# Minibinder design against a bacterial GCN5-related N-acetyltransferase

Target sequence: MSITWTETLDNIDWEGLSHLYVVAPLGYKSADLLQRAFSNSYAHCFAWADGRVIGVGRVIGDGCDVAYLGDVAVHPDFQGQGLGKQIVQKLIDRSQGHRKILLYANPGKEAFYERFGFRRMKTAMAIFENEQWAAENGIVE

Starting minibinder: GIELLEETEVKRGKVRYYFYKFMKDGEEKYLFVIVDNGKLEAPFLLNKKEYEKLKKAVEDGKFSYSSQ

In silico complex, binder last:
């Protein structure tokens, strides 16, 4: 099976992308939310197989100072093949030129990101819409 | 016909997650539904692998929801 890669929003099926995030599983974001979020992103990448997006990630950034990496997902049928690592590397490459490249890692994933040169950040602060969920899952104190 | 084989509800505040496993025309089918504060957000037809992984993630609290 051949994986192909794109970096533009051309021909993106936003409902299909919403489905991908659900089944990855990462969470639910509506197609409208995803279209707006990706349209406001500094960079993005998409992995394709069989005419559909099966891997994705994006960078929020100002082009010069701060970049934030997130929303990385790989379809379950393609997990365990190193695609997540490839996506993160592509997002880092697209973030070059920023003074800071940031993310938050789910608990237990820190070592994965350290392999890319990320260091733990001691002073990160966040407000989550679902604060109870964030606390219950160890995302915030 | 349609025969319901399994129904699971997971409550997270005002969000309700529903998982349905059912038989339709001799085939197992899998459905995931999100209801937010009484409003249906979307149903998702799933294959077996997607259903099992998603159900576990939602039950474990590892699935985030962003309302529009």
């Amino acid at each position: 099976m051949s994986i192909t890669w794109t970096e533009t929003l051309d021909n993106i099926d936003w409902e299909g992308l919403s489905h991908l995030y659900v089944v990855a599983p990462l969470g639910y974001k509506s197609a409208d939310l995803l279209q707006r979020a990706f349209s406001n992103s500094y960079a993005h990448c998409f992995a394709w197989a069989d005419g559909r997006v099966i891997g994705v990630g994006r960078v929020i950034g100002d082009g010069c100072d701060v970049a934030y990496l997130g929303d990385v997902a790989v379809h379950p049928d393609f997990q365990g093949q190193g695609l997540g690592k490839q996506i993160v590397q592509k997002l880092i490459d697209r973030s070059q030129g920023h003074r800071k490249i940031l993310l938050y890692a789910n608990p237990g994933k820190e070592a994965f990101y350290e392999r890319f040169g990320f260091r733990r950040m001691k002073t990160a602060m966040a407000i989550f819409e679902n604060e109870q969920w964030a606390a219950e899952n160890g995302i915030v104190e | 016909g349609i025969e319901l084989l399994e129904e699971t509800e997971v409550k997270r505040g005002k969000v309700r997650y529903y998982f349905y496993k059912f038989m339709k025309d001799g085939e197992e089918k899998y459905l995931f539904v999100i209801v937010d504060n009484g409003k249906l957000e979307a149903p998702f037809l799933l294959n077996k692998k997607e259903y099992e992984k998603l159900k576990k993630a939602v039950e474990d609290g590892k699935f985030s929801y962003s309302s529009q």

Nothing here is measured in the lab: the structures are computed, and each effect is judged from a prediction of the interface.

1. Ser66Asp leaves the binder's predicted binding about the same. Ser66 pairs backbone to backbone with target Tyr28, whereas Asp66 only grazes target Glu129 and Asn130. That pairing appears dispensable, and the starting design remains the parent.

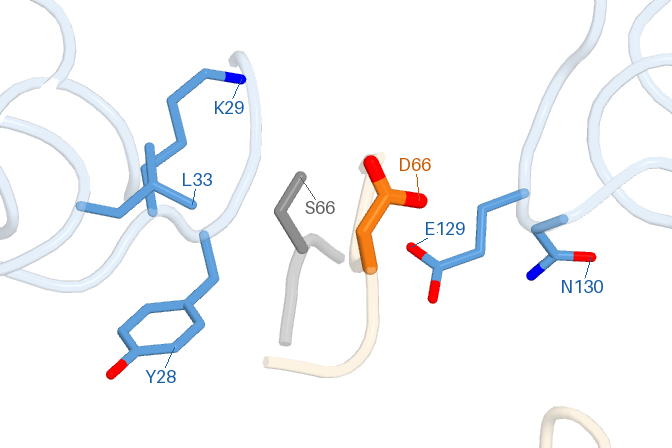
Ser66Asp near target Tyr28, Glu129 and Asn130, with the old side chain gray, the new one orange and target residues blue. The close-ups each come from a single predicted structure, whose polar contacts are dashed; the text counts only contacts that most of the models share.

2. Ser64Glu outperforms the parent in silico and becomes the new parent. Like serine, glutamate at this loop position pairs its backbone with target Leu26 and Tyr28 and rests on Trp133, so its own contacts do not explain the gain. Hydrogen bonds do appear elsewhere: from binder Glu41 to target Tyr28, and from the backbones of binder Lys62 and Tyr65 to target Trp133 and Asn130, respectively. The loop may be better seated overall.

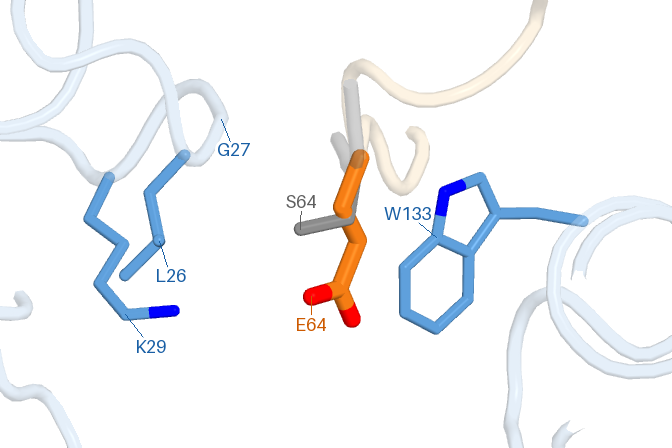
Ser64Glu with target Leu26, Gly27, Lys29 and Trp133.

3. Leu54Ile/Gly61Asp/Ser66Asn gives a large predicted loss. In the binder's helix, Ile54 keeps leucine's contact with target Val22 and adds Val23, while in the loop Asn66 hydrogen-bonds to target Tyr28. Asp61 adds a backbone bond to target Trp133 but brings a negative charge close to target Glu136. The backbone bond from binder Leu45 to target His19 also disappears. Charge repulsion is a plausible cause, although no mutation is isolated.

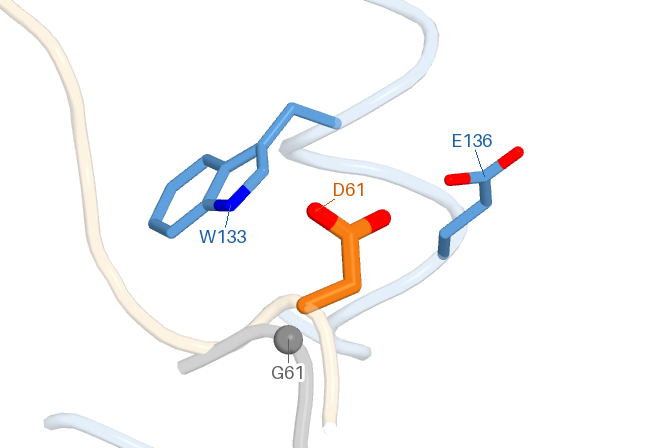
Gly61Asp with target Trp133 and Glu136.

4. Lys39Glu makes no appreciable difference to the ranking and is not kept. Neither side chain at this strand position steadily touches the target, which probably explains why a charge reversal is tolerated. Binder Glu41 loses its hydrogen bond to target Tyr28 at no evident cost.

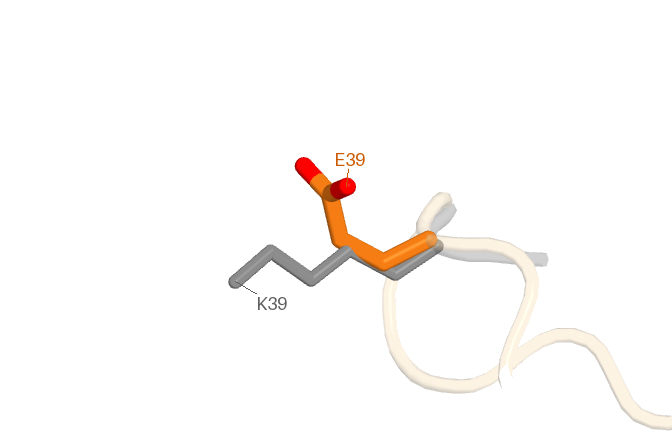
Lys39Glu, with no target residue close enough to be drawn.

5. With Leu54Phe, predicted binding is far weaker. Leu54 sits against target Val22, and the variant has no reliable placement from which to read new contacts. A rigid aromatic ring may be too bulky for the space leucine fills.

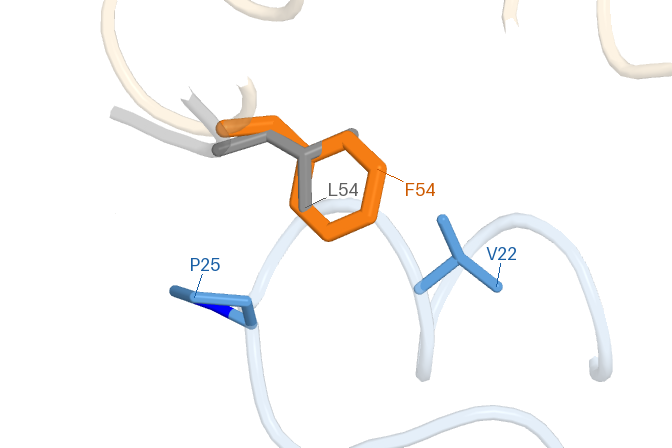
Leu54Phe with target Val22 and Pro25.

6. Glu50Met is predicted to destabilize the complex greatly. From the helix, Glu50 lies against target Val23 and His75 and hydrogen-bonds to His75. Methionine preserves the packing but not the bond. Binder Leu45 also loses its bond to target His19, and binder Lys49 its packing on target Pro76, suggesting that the glutamate helps position this whole stretch.

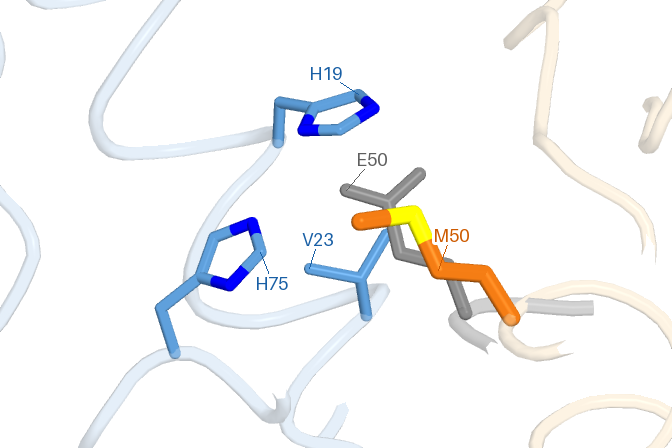
Glu50Met with target His19, Val23 and His75.

7. Lys62Ala ranks level with the parent, which is retained. This loop residue bonds to target Trp133 through its backbone, and alanine does the same. The long, charged side chain seems to contribute little.

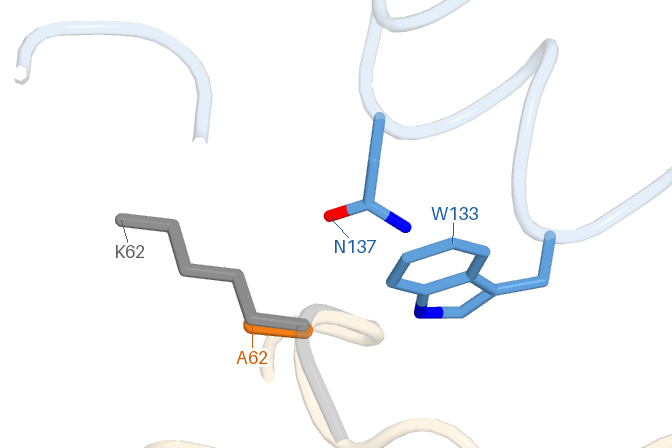
Lys62Ala with target Trp133 and Asn137.

8. Glu50Tyr/Phe63Met/Ser66Arg ranks far worse. In the parent, Glu50 bonds to target His75, Phe63 nestles among target Val22, Leu26, Gly27 and Tyr28, and Ser66 only skims the surface. The variant's binding mode is too uncertain to describe. Altering two well-engaged residues at once may be responsible, but the effects cannot be separated.

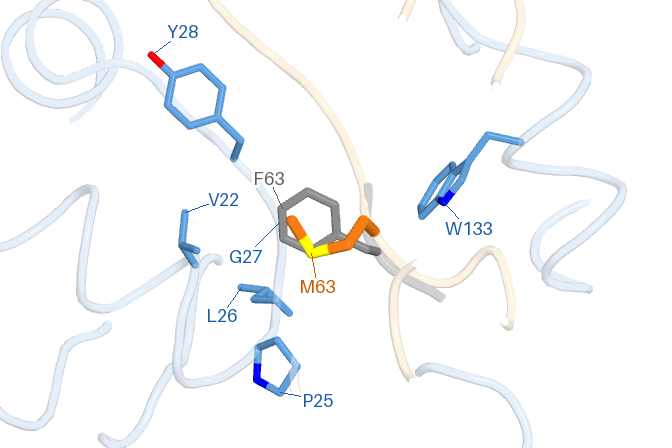
Phe63Met with target Val22, Leu26, Gly27 and Tyr28.

9. Phe63Tyr underperforms by a wide margin in silico. The ring gives up its packing on target Val22, Leu26 and Tyr28, instead touching Pro25 and Gly27 and hydrogen-bonding to the Tyr28 backbone. Binder Ala57 loses contact with target Pro25, and binder Glu64 its pairing with target Leu26. The site appears to suit a plain nonpolar ring, with even an added hydroxyl enough to displace it.

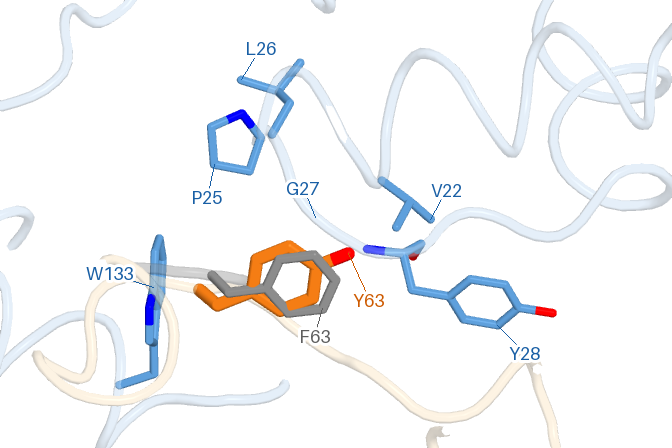
Phe63Tyr with target Val22, Pro25, Leu26, Gly27 and Tyr28.

10. Lys62Phe produces a predicted loss. The residue's backbone bond to target Trp133 passes to binder Phe63, and the new ring makes only glancing contact with target Leu26 and Asn137. Since alanine is tolerated here, the likely problem is a bulky ring shifting the loop, rather than the missing lysine.

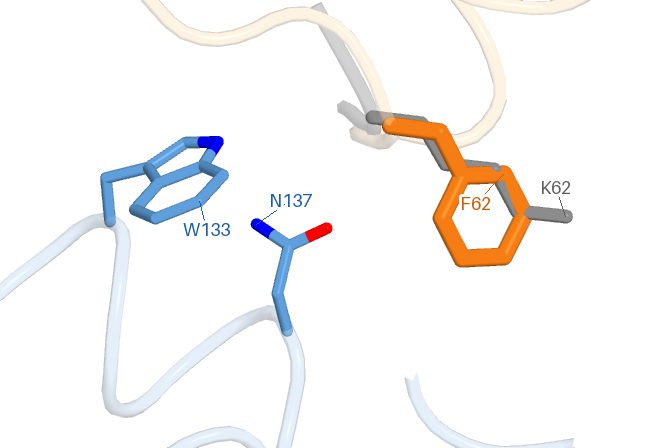
Lys62Phe with target Trp133 and Asn137.

11. For Lys53Met, predicted binding is essentially unchanged, and the parent stays. Both side chains reach from the helix to target Pro76. Methionine trades lysine's hydrogen bond to target Gln79 for packing on Pro25, apparently an even exchange.

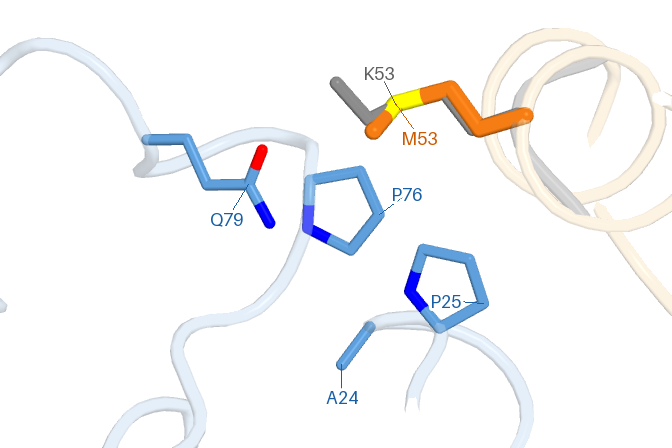
Lys53Met with target Pro25, Pro76 and Gln79.

12. Glu50Arg/Glu64Val/Tyr65Phe brings a large predicted loss. It replaces the glutamate bonded to target His75, puts a branched side chain where the loop pairs with target Leu26 and Tyr28, and removes the hydroxyl from a ring resting on Tyr28. No dependable arrangement of the complex emerges, so the blame cannot be assigned.

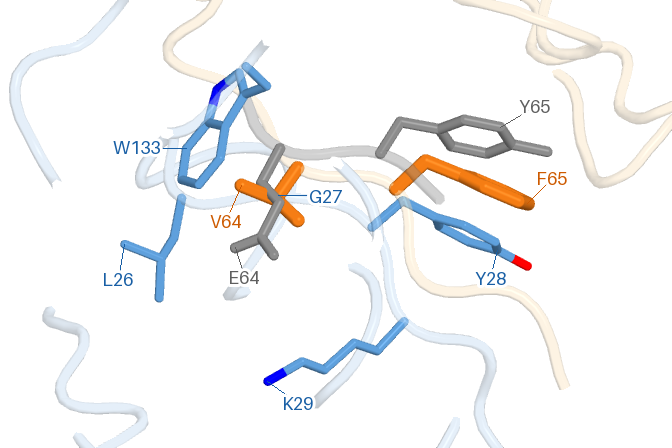
Glu64Val and Tyr65Phe with target Leu26, Gly27, Tyr28 and Trp133.

13. Phe63Gly is predicted to be strongly destabilizing. All of the ring's packing goes, leaving a backbone bond to target Trp133. Binder Tyr65 moves onto target Val22 and Pro25 and gives up its bond to Asn130, evidently a poor substitute. Together with Phe63Tyr, this suggests that the site needs a close-fitting hydrophobic ring.

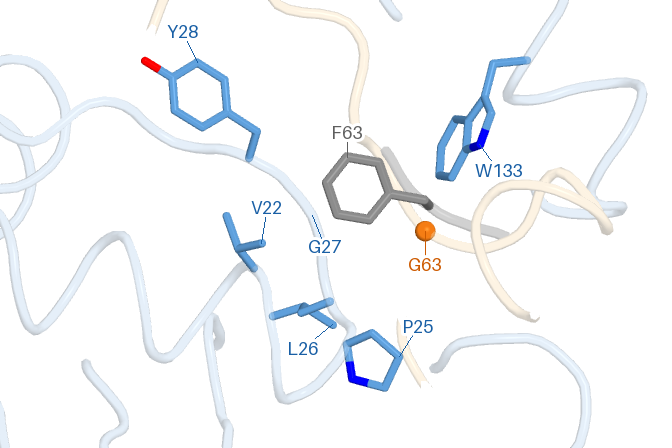
Phe63Gly with target Val22, Leu26, Gly27 and Tyr28.

14. Arg12Thr/Lys49Leu/Glu50Met underperforms the parent in silico. Thr12 loses arginine's faint contact with target Glu136, Leu49 only brushes target Pro76 where lysine packed against it, and Met50 again lacks the bond to target His75. The drop is smaller than for Glu50Met alone, so the other mutations may partly compensate, although their own contacts do not show how.

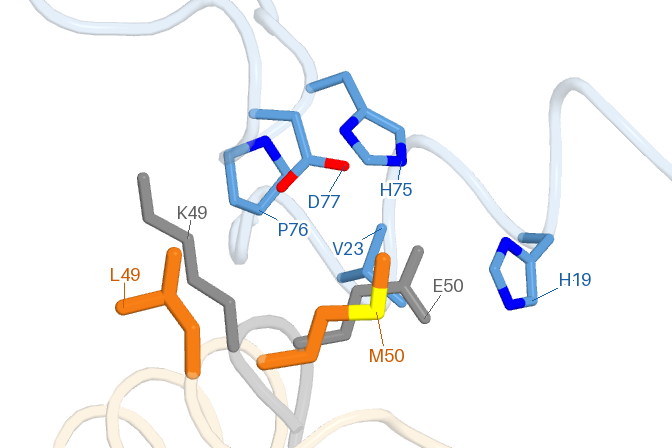
Glu50Met and Lys49Leu with target Val23, His75, Pro76 and Asp77.

15. Glu50Tyr ranks worse than the parent. Tyrosine covers more of the target than glutamate, spanning Val23, His75, Pro76 and Asp77, but hydrogen-bonds to Asp77 instead of His75. As with methionine, binder Leu45 and Lys49 lose their respective contacts with target His19 and Pro76. Broader contact does not seem to replace the His75 bond.

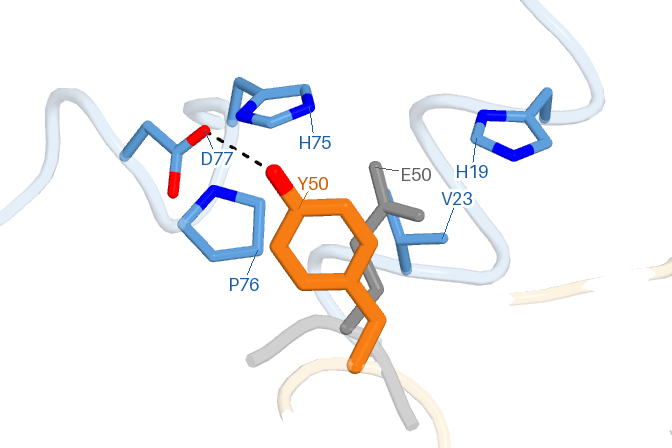
Glu50Tyr with target Val23, His75, Pro76 and Asp77.

16. Lys39Glu/Leu46Met/Ser67Pro gives a predicted gain, and all three mutations pass into the new parent. Met46, in the loop before the helix, settles on target Val23, which leucine hardly reaches. Pro67 rests on target Asn130, whereas serine only grazes Glu129. Glu39 still has no steady contact and was neutral alone. The gain therefore probably comes from methionine's reach, proline's packing and stiffening of the tail, or both.

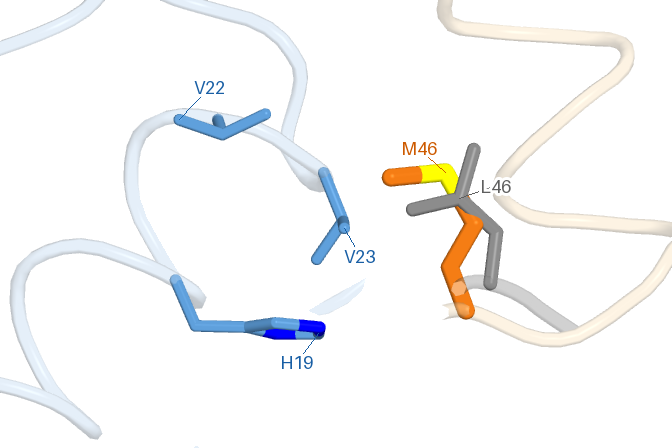
Leu46Met with target His19, Val22 and Val23.

17. Predicted binding is much weaker with Tyr65Leu. Tyr65 lies against target Tyr28 and bonds through its backbone to target Asn130; leucine scarcely meets Tyr28 and loses the bond. The parent's salt bridge from Arg12 to target Glu136 and backbone bond from Lys62 to target Trp133 also go. A broad aromatic side chain may be needed to hold the loop in place.

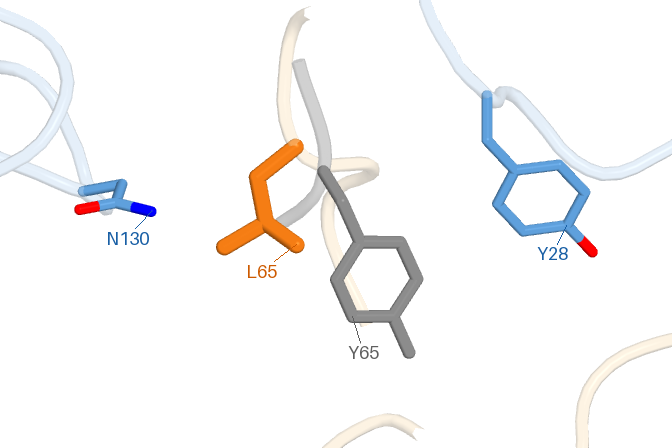
Tyr65Leu with target Tyr28 and Asn130.

18. Phe44Trp ranks far below the parent. Both rings project from a binder strand onto target His19, Val22 and Tyr28. With tryptophan, however, neighboring Leu45 loses its bond to target His19, Met46 leaves target Val23, and the Arg12 salt bridge breaks. The larger ring probably pushes the surrounding binder out of position.

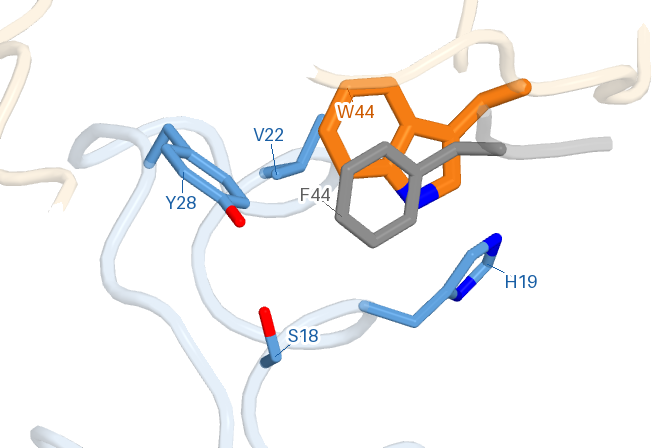
Phe44Trp with target His19, Val22 and Tyr28.

19. Glu50Arg results in a large predicted loss. Arginine forms a salt bridge with target Asp77 but abandons Val23 and His75. The contacts of binder Arg12, Leu45 and Met46 are lost too, and new ones from binder Ser66 do not make up the difference. As with methionine and tyrosine, losing the His75 bond is a likely cause.

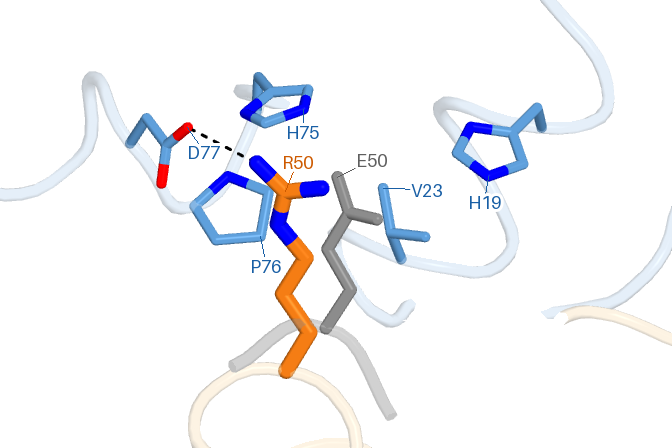
Glu50Arg with target Val23, His75 and Asp77.

The best design is variant 16, which carries Lys39Glu/Leu46Met/Ser64Glu/Ser67Pro relative to the start. It ranks far better than the starting design, and its interface is predicted with confidence.

Final sequence: GIELLEETEVKRGKVRYYFYKFMKDGEEKYLFVIVDNGELEAPFLMNKKEYEKLKKAVEDGKFEYSPQ

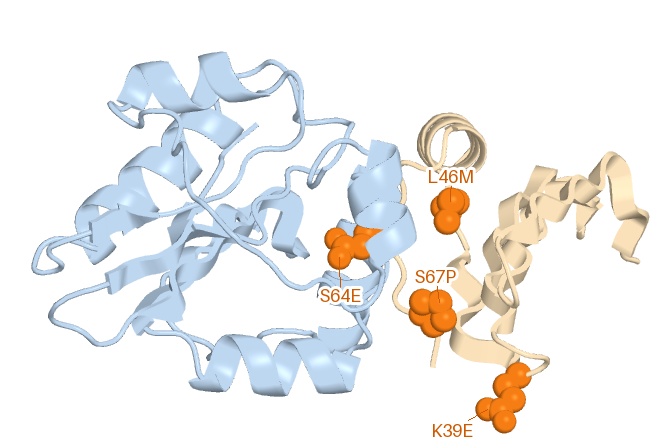
The final complex, with the target pale blue, the binder pale orange and side chains that differ from the start as orange spheres.

The predictions favor a binder that closely fits the target's largely nonpolar surface around Val22 and Tyr28. Binder Phe44, Leu54, Phe63 and Tyr65 carry this contact, supported by Phe32 and Ile34. The preferred side chains are phenylalanine at 44 and 63, leucine at 54 and an aromatic ring at 65. Beside this patch, binder position 50 favors a glutamate that can hydrogen-bond to target His75.

The binder's loop does best with Glu64, whose backbone pairs with target Leu26 and Tyr28, while neighboring backbone groups reach target Trp133 and Asn130. Binder Met46 and Pro67 are favored in combination, and positions 39, 53, 62 and 66 each accept a substitution without evident cost. The predictions argue against enlarging residues 44 or 54, adding a hydroxyl at 63, removing the ring at 63 or 65, placing a bulky ring at 62, or replacing Glu50. More tentatively, they disfavor a negative charge near target Glu136.